# Minibinder designs against a Chryseobacterium organic solvent tolerance-like protein

An arginine on an exposed strand of the target was the landmark of this site: the starting binder paired with its backbone and gathered helix and loop residues around it. The target was an organic solvent tolerance-like N-terminal domain-containing protein from Chryseobacterium, possibly a single domain of it, and the binder was a 72-residue miniprotein. Every structure and every change in binding described here was predicted by computer, and none was measured.

Target sequence: MKKFLQITAVAVLLCTSQTAFSQEKNPASKKNIFNISGKSSSRNLNEKTIVYHDEVSFTSENITFDHADKVVMYENLGTLKIYNCKNLKIINVKTLEKPAKKENDYITYNYKENTLVL

Starting binder: SPPIPFDLMALLAADTPREMARVFRKIARERGLKLKVSFLYEDKQKGIKGYRFELFDKNGRLRNRMRLNEPN

This is the structural model for those sequences.
Amino acid sequence: MKKFLQITAVAVLLCTSQTAFSQEKNPASKKNIFNISGKSSSRNLNEKTIVYHDEVSFTSENITFDHADKVVMYENLGTLKIYNCKNLKIINVKTLEKPAKKENDYITYNYKENTLVL
Amino acid sequence: SPPIPFDLMALLAADTPREMARVFRKIARERGLKLKVSFLYEDKQKGIKGYRFELFDKNGRLRNRMRLNEPN
Repeated sequence: MKKFLQITAVAVLLCTSQTAFSQEKNPASKKNIFNISGKSSSRNLNEKTIVYHDEVSFTSENITFDHADKVVMYENLGTLKIYNCKNLKIINVKTLEKPAKKENDYITYNYKENTLVL
Repeated sequence: SPPIPFDLMALLAADTPREMARVFRKIARERGLKLKVSFLYEDKQKGIKGYRFELFDKNGRLRNRMRLNEPN
């Protein structure tokens, strides 16, 4: 039984399709500019958490608040737990939940999903 | 003086103490602040190490402090 090296001819099928969408919805507004401030903070690279203390403020296109006592951020989930903030402005959120019975002493904002739970 | 705002996405993109130092160094330059970086030791037996980043204004007033806990 003999085996030969075989060079197979390759048929190149050039298929170009261009679909030009004349409008992407607000590509410039897809900048996710989120500013957070606090006088002191602690980041744990192992737990993937950041805790902000002392007059914490947050600014985004979707919500803003200031003078929070503490904000705990879970980096993997994209969750902010916001303790006792003031001047909460809800500008544009995808989901707003207001539980009938408040079980926690914080509100929750998810900046990856744009979800606010009061 | 109000606390210094940080670009959250730039902060989250920093995964190492060196990258965190670059974030703080950029803010210090942009805002005319002085950056101090310190090593922190909690317990020799635990082996936990950390960094402290502090931003001071030209009058020596502390404007921001962050503790960074590095994995063992």

That arginine was target R43. The binder's third strand ran alongside target K39 to R43, while its opening loop and first helix met the backbone of target F34 and I36 and the side chains of I50, M73 and Y111. Each design carried one or more binder replacements and was compared with the parent sequence, the best design up to that point.

## F6Q/N69I

F6Q/N69I probably made no difference to binding. In the opening loop, binder Q6 kept the backbone hydrogen bond that F6 had made with target I36 and added a hydrogen bond to Y52. On the third strand, I69 retained the pairing of N69 with target R43, extended it to L45 and rested against N44. The extra contacts brought no net predicted gain, and the starting binder remained the parent.

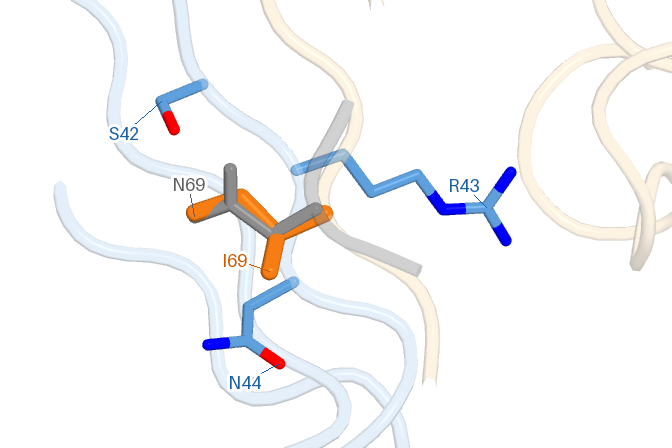
N69I is shown near target S42, R43 and N44, with the old side chain gray, the new one orange and target residues blue. The close-ups each come from a single predicted structure, whose polar contacts are dashed; the text goes by what most predictions agree on, which may be fewer bonds.

## F6Q

Against the parent sequence, the F6Q variant lost on predicted affinity. Binder Q6 again preserved the backbone bond to target I36 and hydrogen-bonded to Y52, which binder M66 also contacted. The contacts did not explain the loss, although a new hydrogen bond may be worth little when both partners must give up water to form it. The replacement was dropped.

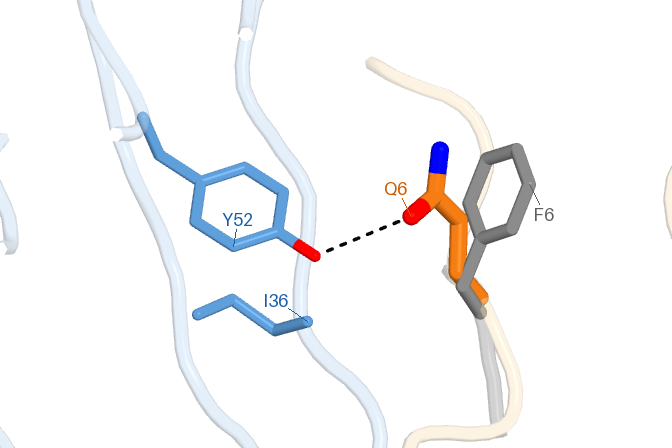
F6Q is shown near target I36 and Y52, with the old binder laid onto the new pose.

## M20Q

M20Q came out weaker than the parent sequence in the prediction. Binder M20, in the second helix, had lain against target R43. Glutamine hydrogen-bonded to that residue instead, and binder M9 lost contact with target F34. Arginine has a hydrocarbon stem and a flat face as well as a charge, so nonpolar cover may have suited it better here. Methionine stayed.

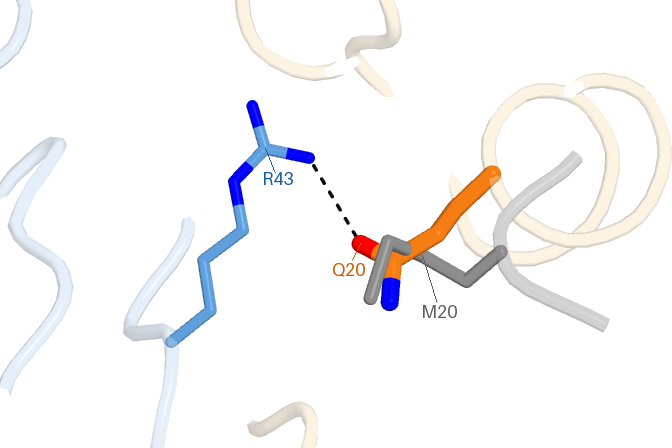
M20Q is shown beside target R43.

## M66F

With M66F in place, the binder was predicted to fall far short of the parent sequence. Binder M66 had rested on target S41 from the middle of the paired strand, whereas the variant could not be placed reliably on the target. A rigid ring may not have fitted where flexible methionine did, and the replacement was discarded.

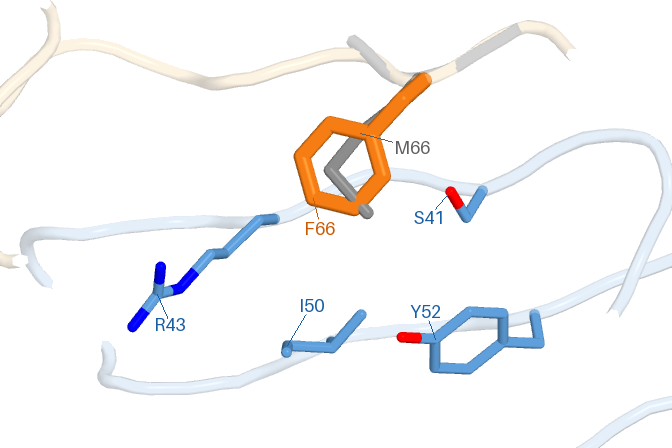
M66F is shown near target S41, R43, I50 and Y52, with the variant laid onto the earlier design's pose.

## L11K

L11K probably impaired binding severely. Binder L11, in the first helix, had touched target I50 and hydrogen-bonded to R43 through its backbone. The lysine variant gave no trustworthy complex. A positive charge between a hydrophobic side chain and an arginine would plausibly be both hard to bury and repelled, so leucine remained.

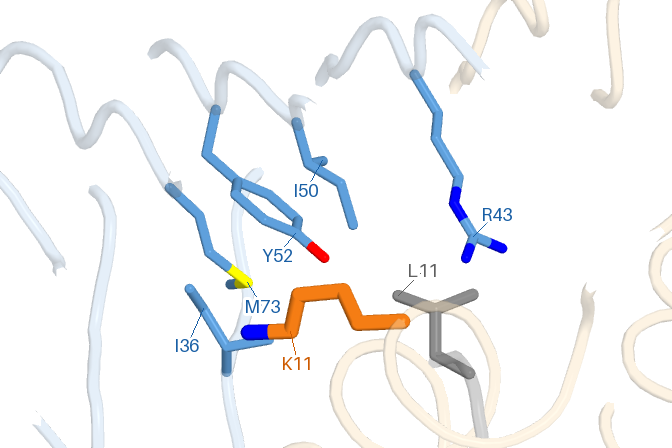
L11K is shown among target I36, R43, I50, Y52 and M73, with the variant laid onto the earlier design's pose.

## N64E

The N64E variant lost to the parent sequence on computed affinity. Binder N64, on the third strand, had hydrogen-bonded to the backbone of target G38, but glutamate only grazed S37, G38 and S41. The binder shifted, making some new contacts while losing its backbone bonds to target F34 and I36. Glutamate's side chain cannot donate a hydrogen bond to a backbone carbonyl, which may have loosened this end of the strand. It was not kept.

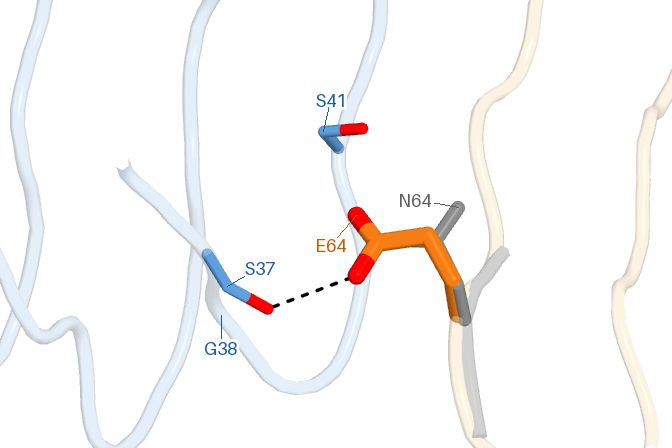
N64E is shown near target S37, G38 and S41, with the old binder laid onto the new pose.

## N69I

N69I was predicted to be stronger than the parent sequence. Binder N69 had paired only with target R43, while I69 also paired with L45 and lay against N44. Beta-branched isoleucine favors an extended backbone, which likely helped lengthen the sheet shared by the two proteins. This gain also suggested that N69I had offset the cost of F6Q in the first design. The N69I variant became the parent.

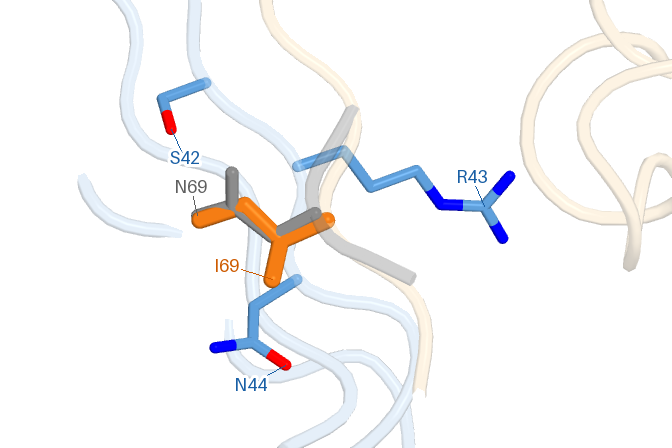
N69I is shown alongside target S42, R43 and N44.

## F6D/R65A

With F6D/R65A in place, the binder appeared in the model to underperform the parent sequence by a wide margin. Binder F6 had bonded to the backbone of target I36, and R65 to that of K39 and S41, but no dependable arrangement emerged for the variant. Aspartate and alanine both favor extended backbones less than the residues they replaced, so either could have unsettled the pairing. Neither was carried forward.

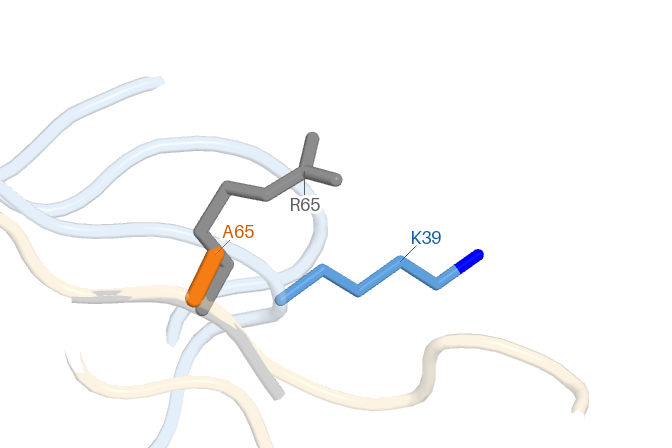
R65A is shown near target K39, with the variant laid onto the earlier design's pose.

## M9L/M66F

M9L/M66F probably weakened binding greatly. In the parent, binder M9 in the first helix touched target F34, and M66 touched S41. The variant's position on the target was left uncertain. M66F had done the same alone and could account for the result, leaving the effect of M9L unknown. Both methionines were retained.

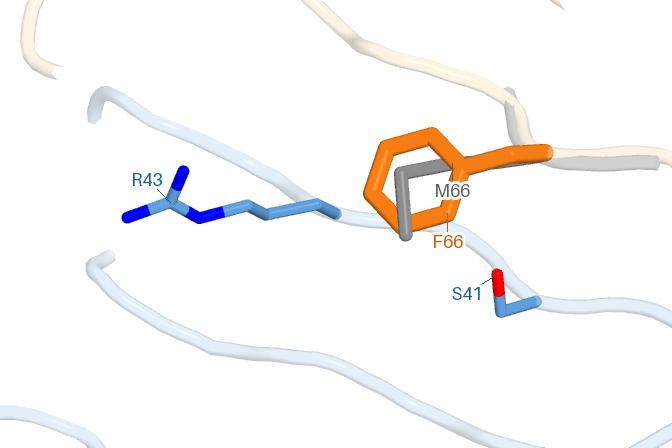
M66F is shown near target S41 and R43, with the variant laid onto the earlier design's pose.

## I4F/R65M

Against the parent sequence, the I4F/R65M variant lost heavily on predicted affinity. Binder position 4, in the opening loop, only brushed the target with either side chain. M65 contacted target S40 and still paired with S41, but lacked the backbone bond that R65 had made with K39. The binder's bonds to the backbone of target F34 and I36 also disappeared. This loss of pairing was a likely cause, though it could not be assigned to one replacement, and both were dropped.

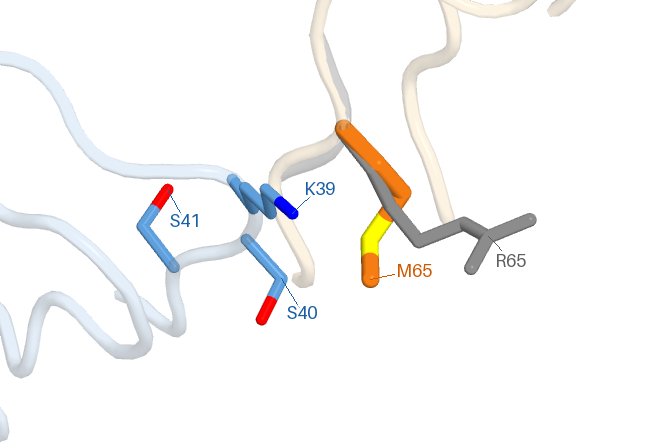
R65M is shown near target K39, S40 and S41, with the old binder laid onto the new pose.

## P5R/R65Y

P5R/R65Y was computed to be far weaker than the parent sequence. Binder P5 had skimmed target N35 to S37, whereas R5 hydrogen-bonded to T59. Y65 preserved the pairing with target K39 and S41 and added contact with S40, but binder P3 came away from S37, G38 and K39. Removing a proline may have freed the opening loop, although a cost from losing R65 was also possible. The parent was unchanged.

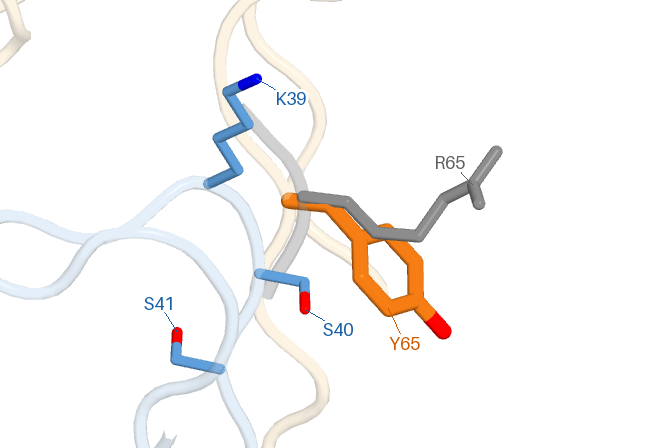
R65Y is shown near target K39, S40 and S41.

## L11I/N64H

With L11I/N64H in place, the binder was predicted to outbind the parent sequence. Binder I11 kept the backbone hydrogen bond to target R43 and now also leaned against that residue. Where N64 had bonded only to the backbone of target G38, H64 added hydrogen bonds to the K39 backbone and to S41, and nestled against K39, S40 and Y52. Binder F6 also reached Y52, while L8 left Y111.

Histidine combines hydrogen bonding with a flat ring, which plausibly suited this meeting of backbone, serines and tyrosine. Neither replacement was tested alone, so the credit belonged to the pair. Both joined N69I in the new parent.

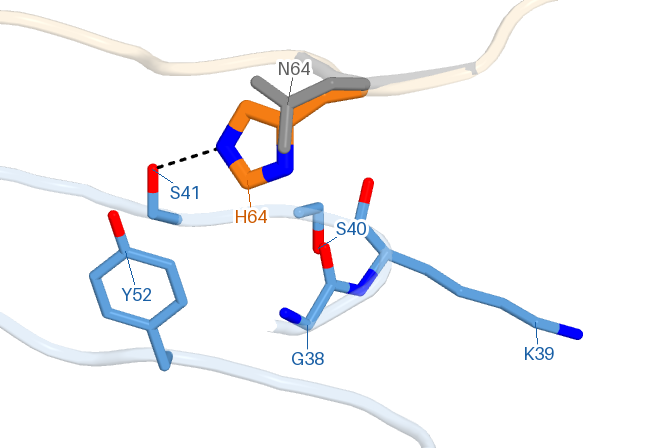
N64H is shown among target G38, K39, S40, S41 and Y52.

## R31Y/N59Q

R31Y/N59Q probably left binding unchanged. Binder position 31, in the second helix, and position 59, in a loop, had no consistent contact with the target before or after. Small rearrangements elsewhere, mainly around target R43, apparently balanced out. The replacements were not adopted.

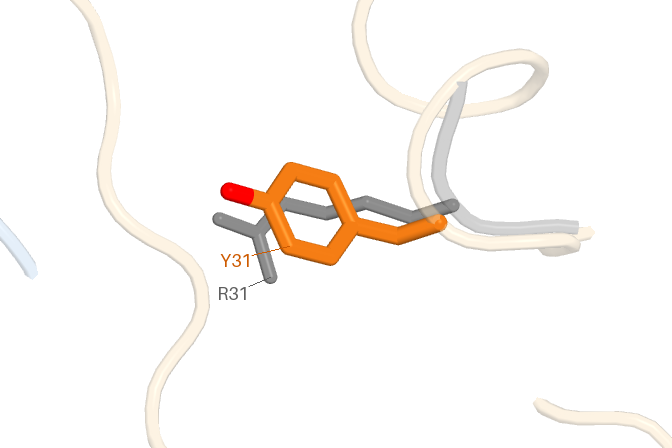
R31Y is shown with the old binder laid onto the new pose and no target residue close enough to be drawn.

## A14I

The A14I variant trailed the parent sequence in predicted affinity. Binder A14, in the loop after the first helix, had hydrogen-bonded to target R43 through its backbone. Isoleucine made only glancing contact with R43 and L45, and binder I11 lost its hold on R43, although L12 gained a backbone bond to it. The branched side chain may have crowded the turn around the arginine, and alanine stayed.

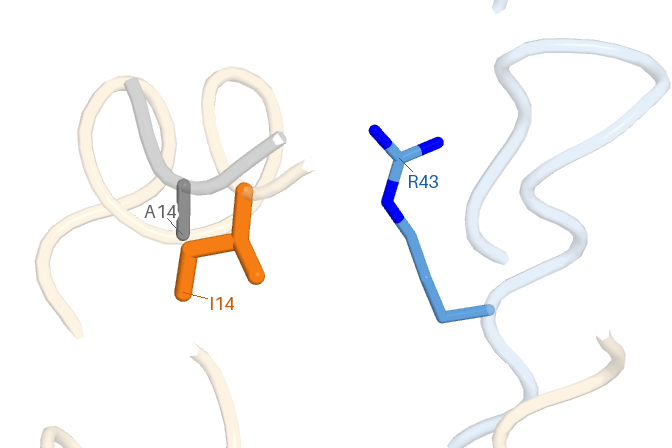
A14I is shown beside target R43.

## P5T/H64Q

P5T/H64Q was far weaker than the parent sequence in the model. Binder P5 had touched the target only lightly, while H64 had engaged G38 through S41 and Y52. The variant settled into no credible complex. Losing the histidine ring was a plausible cause, but so was losing the proline's restraint on the loop. Both replacements were set aside.

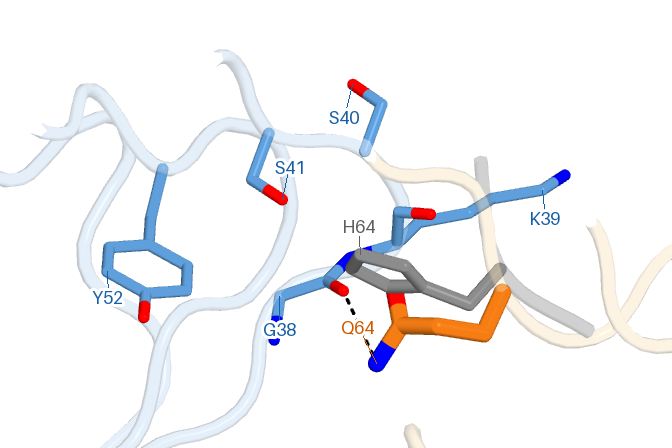
H64Q is shown near target G38, K39, S40, S41 and Y52.

## L8N/I11M

With L8N/I11M in place, the binder was expected to underperform the parent sequence. Binder L8, in the first helix, had sat against target F34, I36 and M73. Asparagine stayed paired with F34 and bonded to the backbone of N32 and F34, but left I36 and M73. M11 kept the backbone bond to target R43 without the close fit of I11. Polar bonds apparently did not repay the lost nonpolar contact, though the two effects could not be separated. Neither replacement was kept.

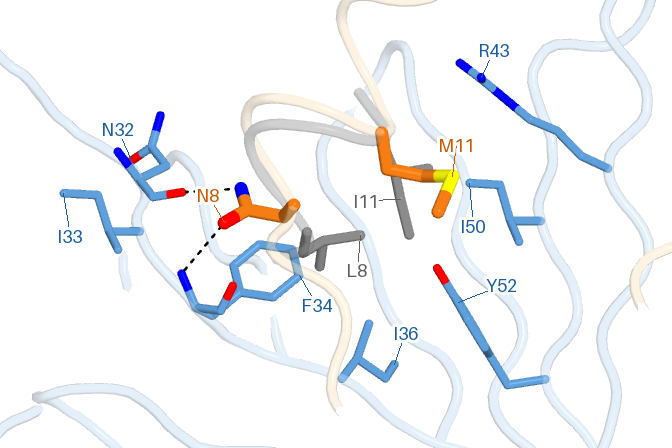
L8N and I11M are shown with target N32, I33, F34, I36, R43, I50 and Y52.

## F6Q/D15K

F6Q/D15K probably had no net effect on binding. Binder Q6 preserved the contacts of F6 with target I36 and Y52 and added a hydrogen bond to the tyrosine. In the loop after the first helix, D15 had only grazed target L45, whereas K15 brought a like charge near R43. Binder H64 also lost contact with target K39. The contacts did not explain why these apparent costs were tolerated, and the parent stood.

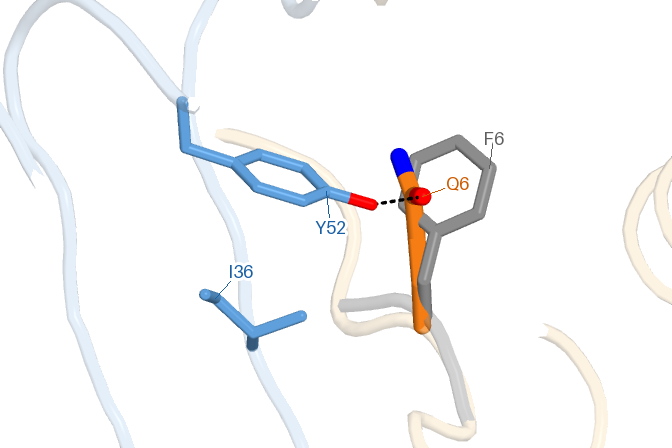
F6Q is shown near target I36 and Y52.

## L11I/N64H/N69I and what the site favored

The best design overall carried L11I/N64H/N69I. It was predicted to bind far better than the starting binder, with a confidently modelled interface.

Final binder: SPPIPFDLMAILAADTPREMARVFRKIARERGLKLKVSFLYEDKQKGIKGYRFELFDKNGRLRHRMRLIEPN

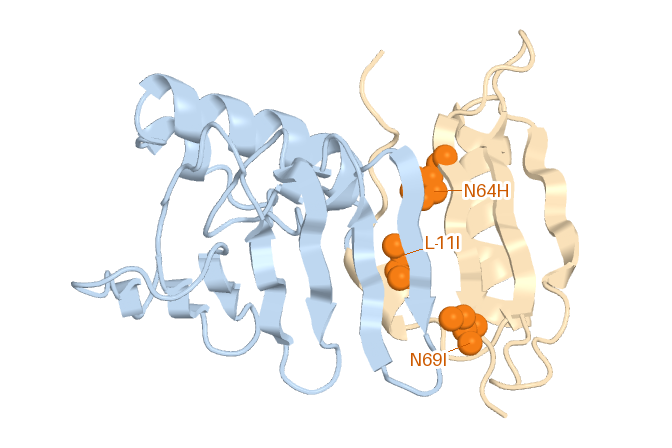
The whole final complex is shown with the target pale blue, the binder pale orange and the side chains that differ from the start as orange spheres.

The predictions favored a binder strand paired with the target from K39 to L45. Beta-branched isoleucine at binder position 69 extended that pairing and was the only gain traced to a single replacement. Position 64 did best with histidine, able both to hydrogen-bond and to lie against target Y52, though it arrived together with I11. Flexible methionine was preferred at 66. R65 and P5 looked worth keeping, since every design that changed either fared far worse, always with another replacement present.

Around target R43, the predictions favored a branched nonpolar residue at binder position 11, small alanine at 14 and methionine at 20. The opening loop and first helix did best when they kept their backbone bonds to target I36 and F34, with phenylalanine at binder position 6 and leucine at 8 covering the nearby hydrophobic surface.

The predictions argued against lysine at 11, glutamate at 64, phenylalanine at 66 and isoleucine at 14. Trading a nonpolar side chain for an extra hydrogen bond, as at binder positions 6, 8 and 20, never produced a predicted gain.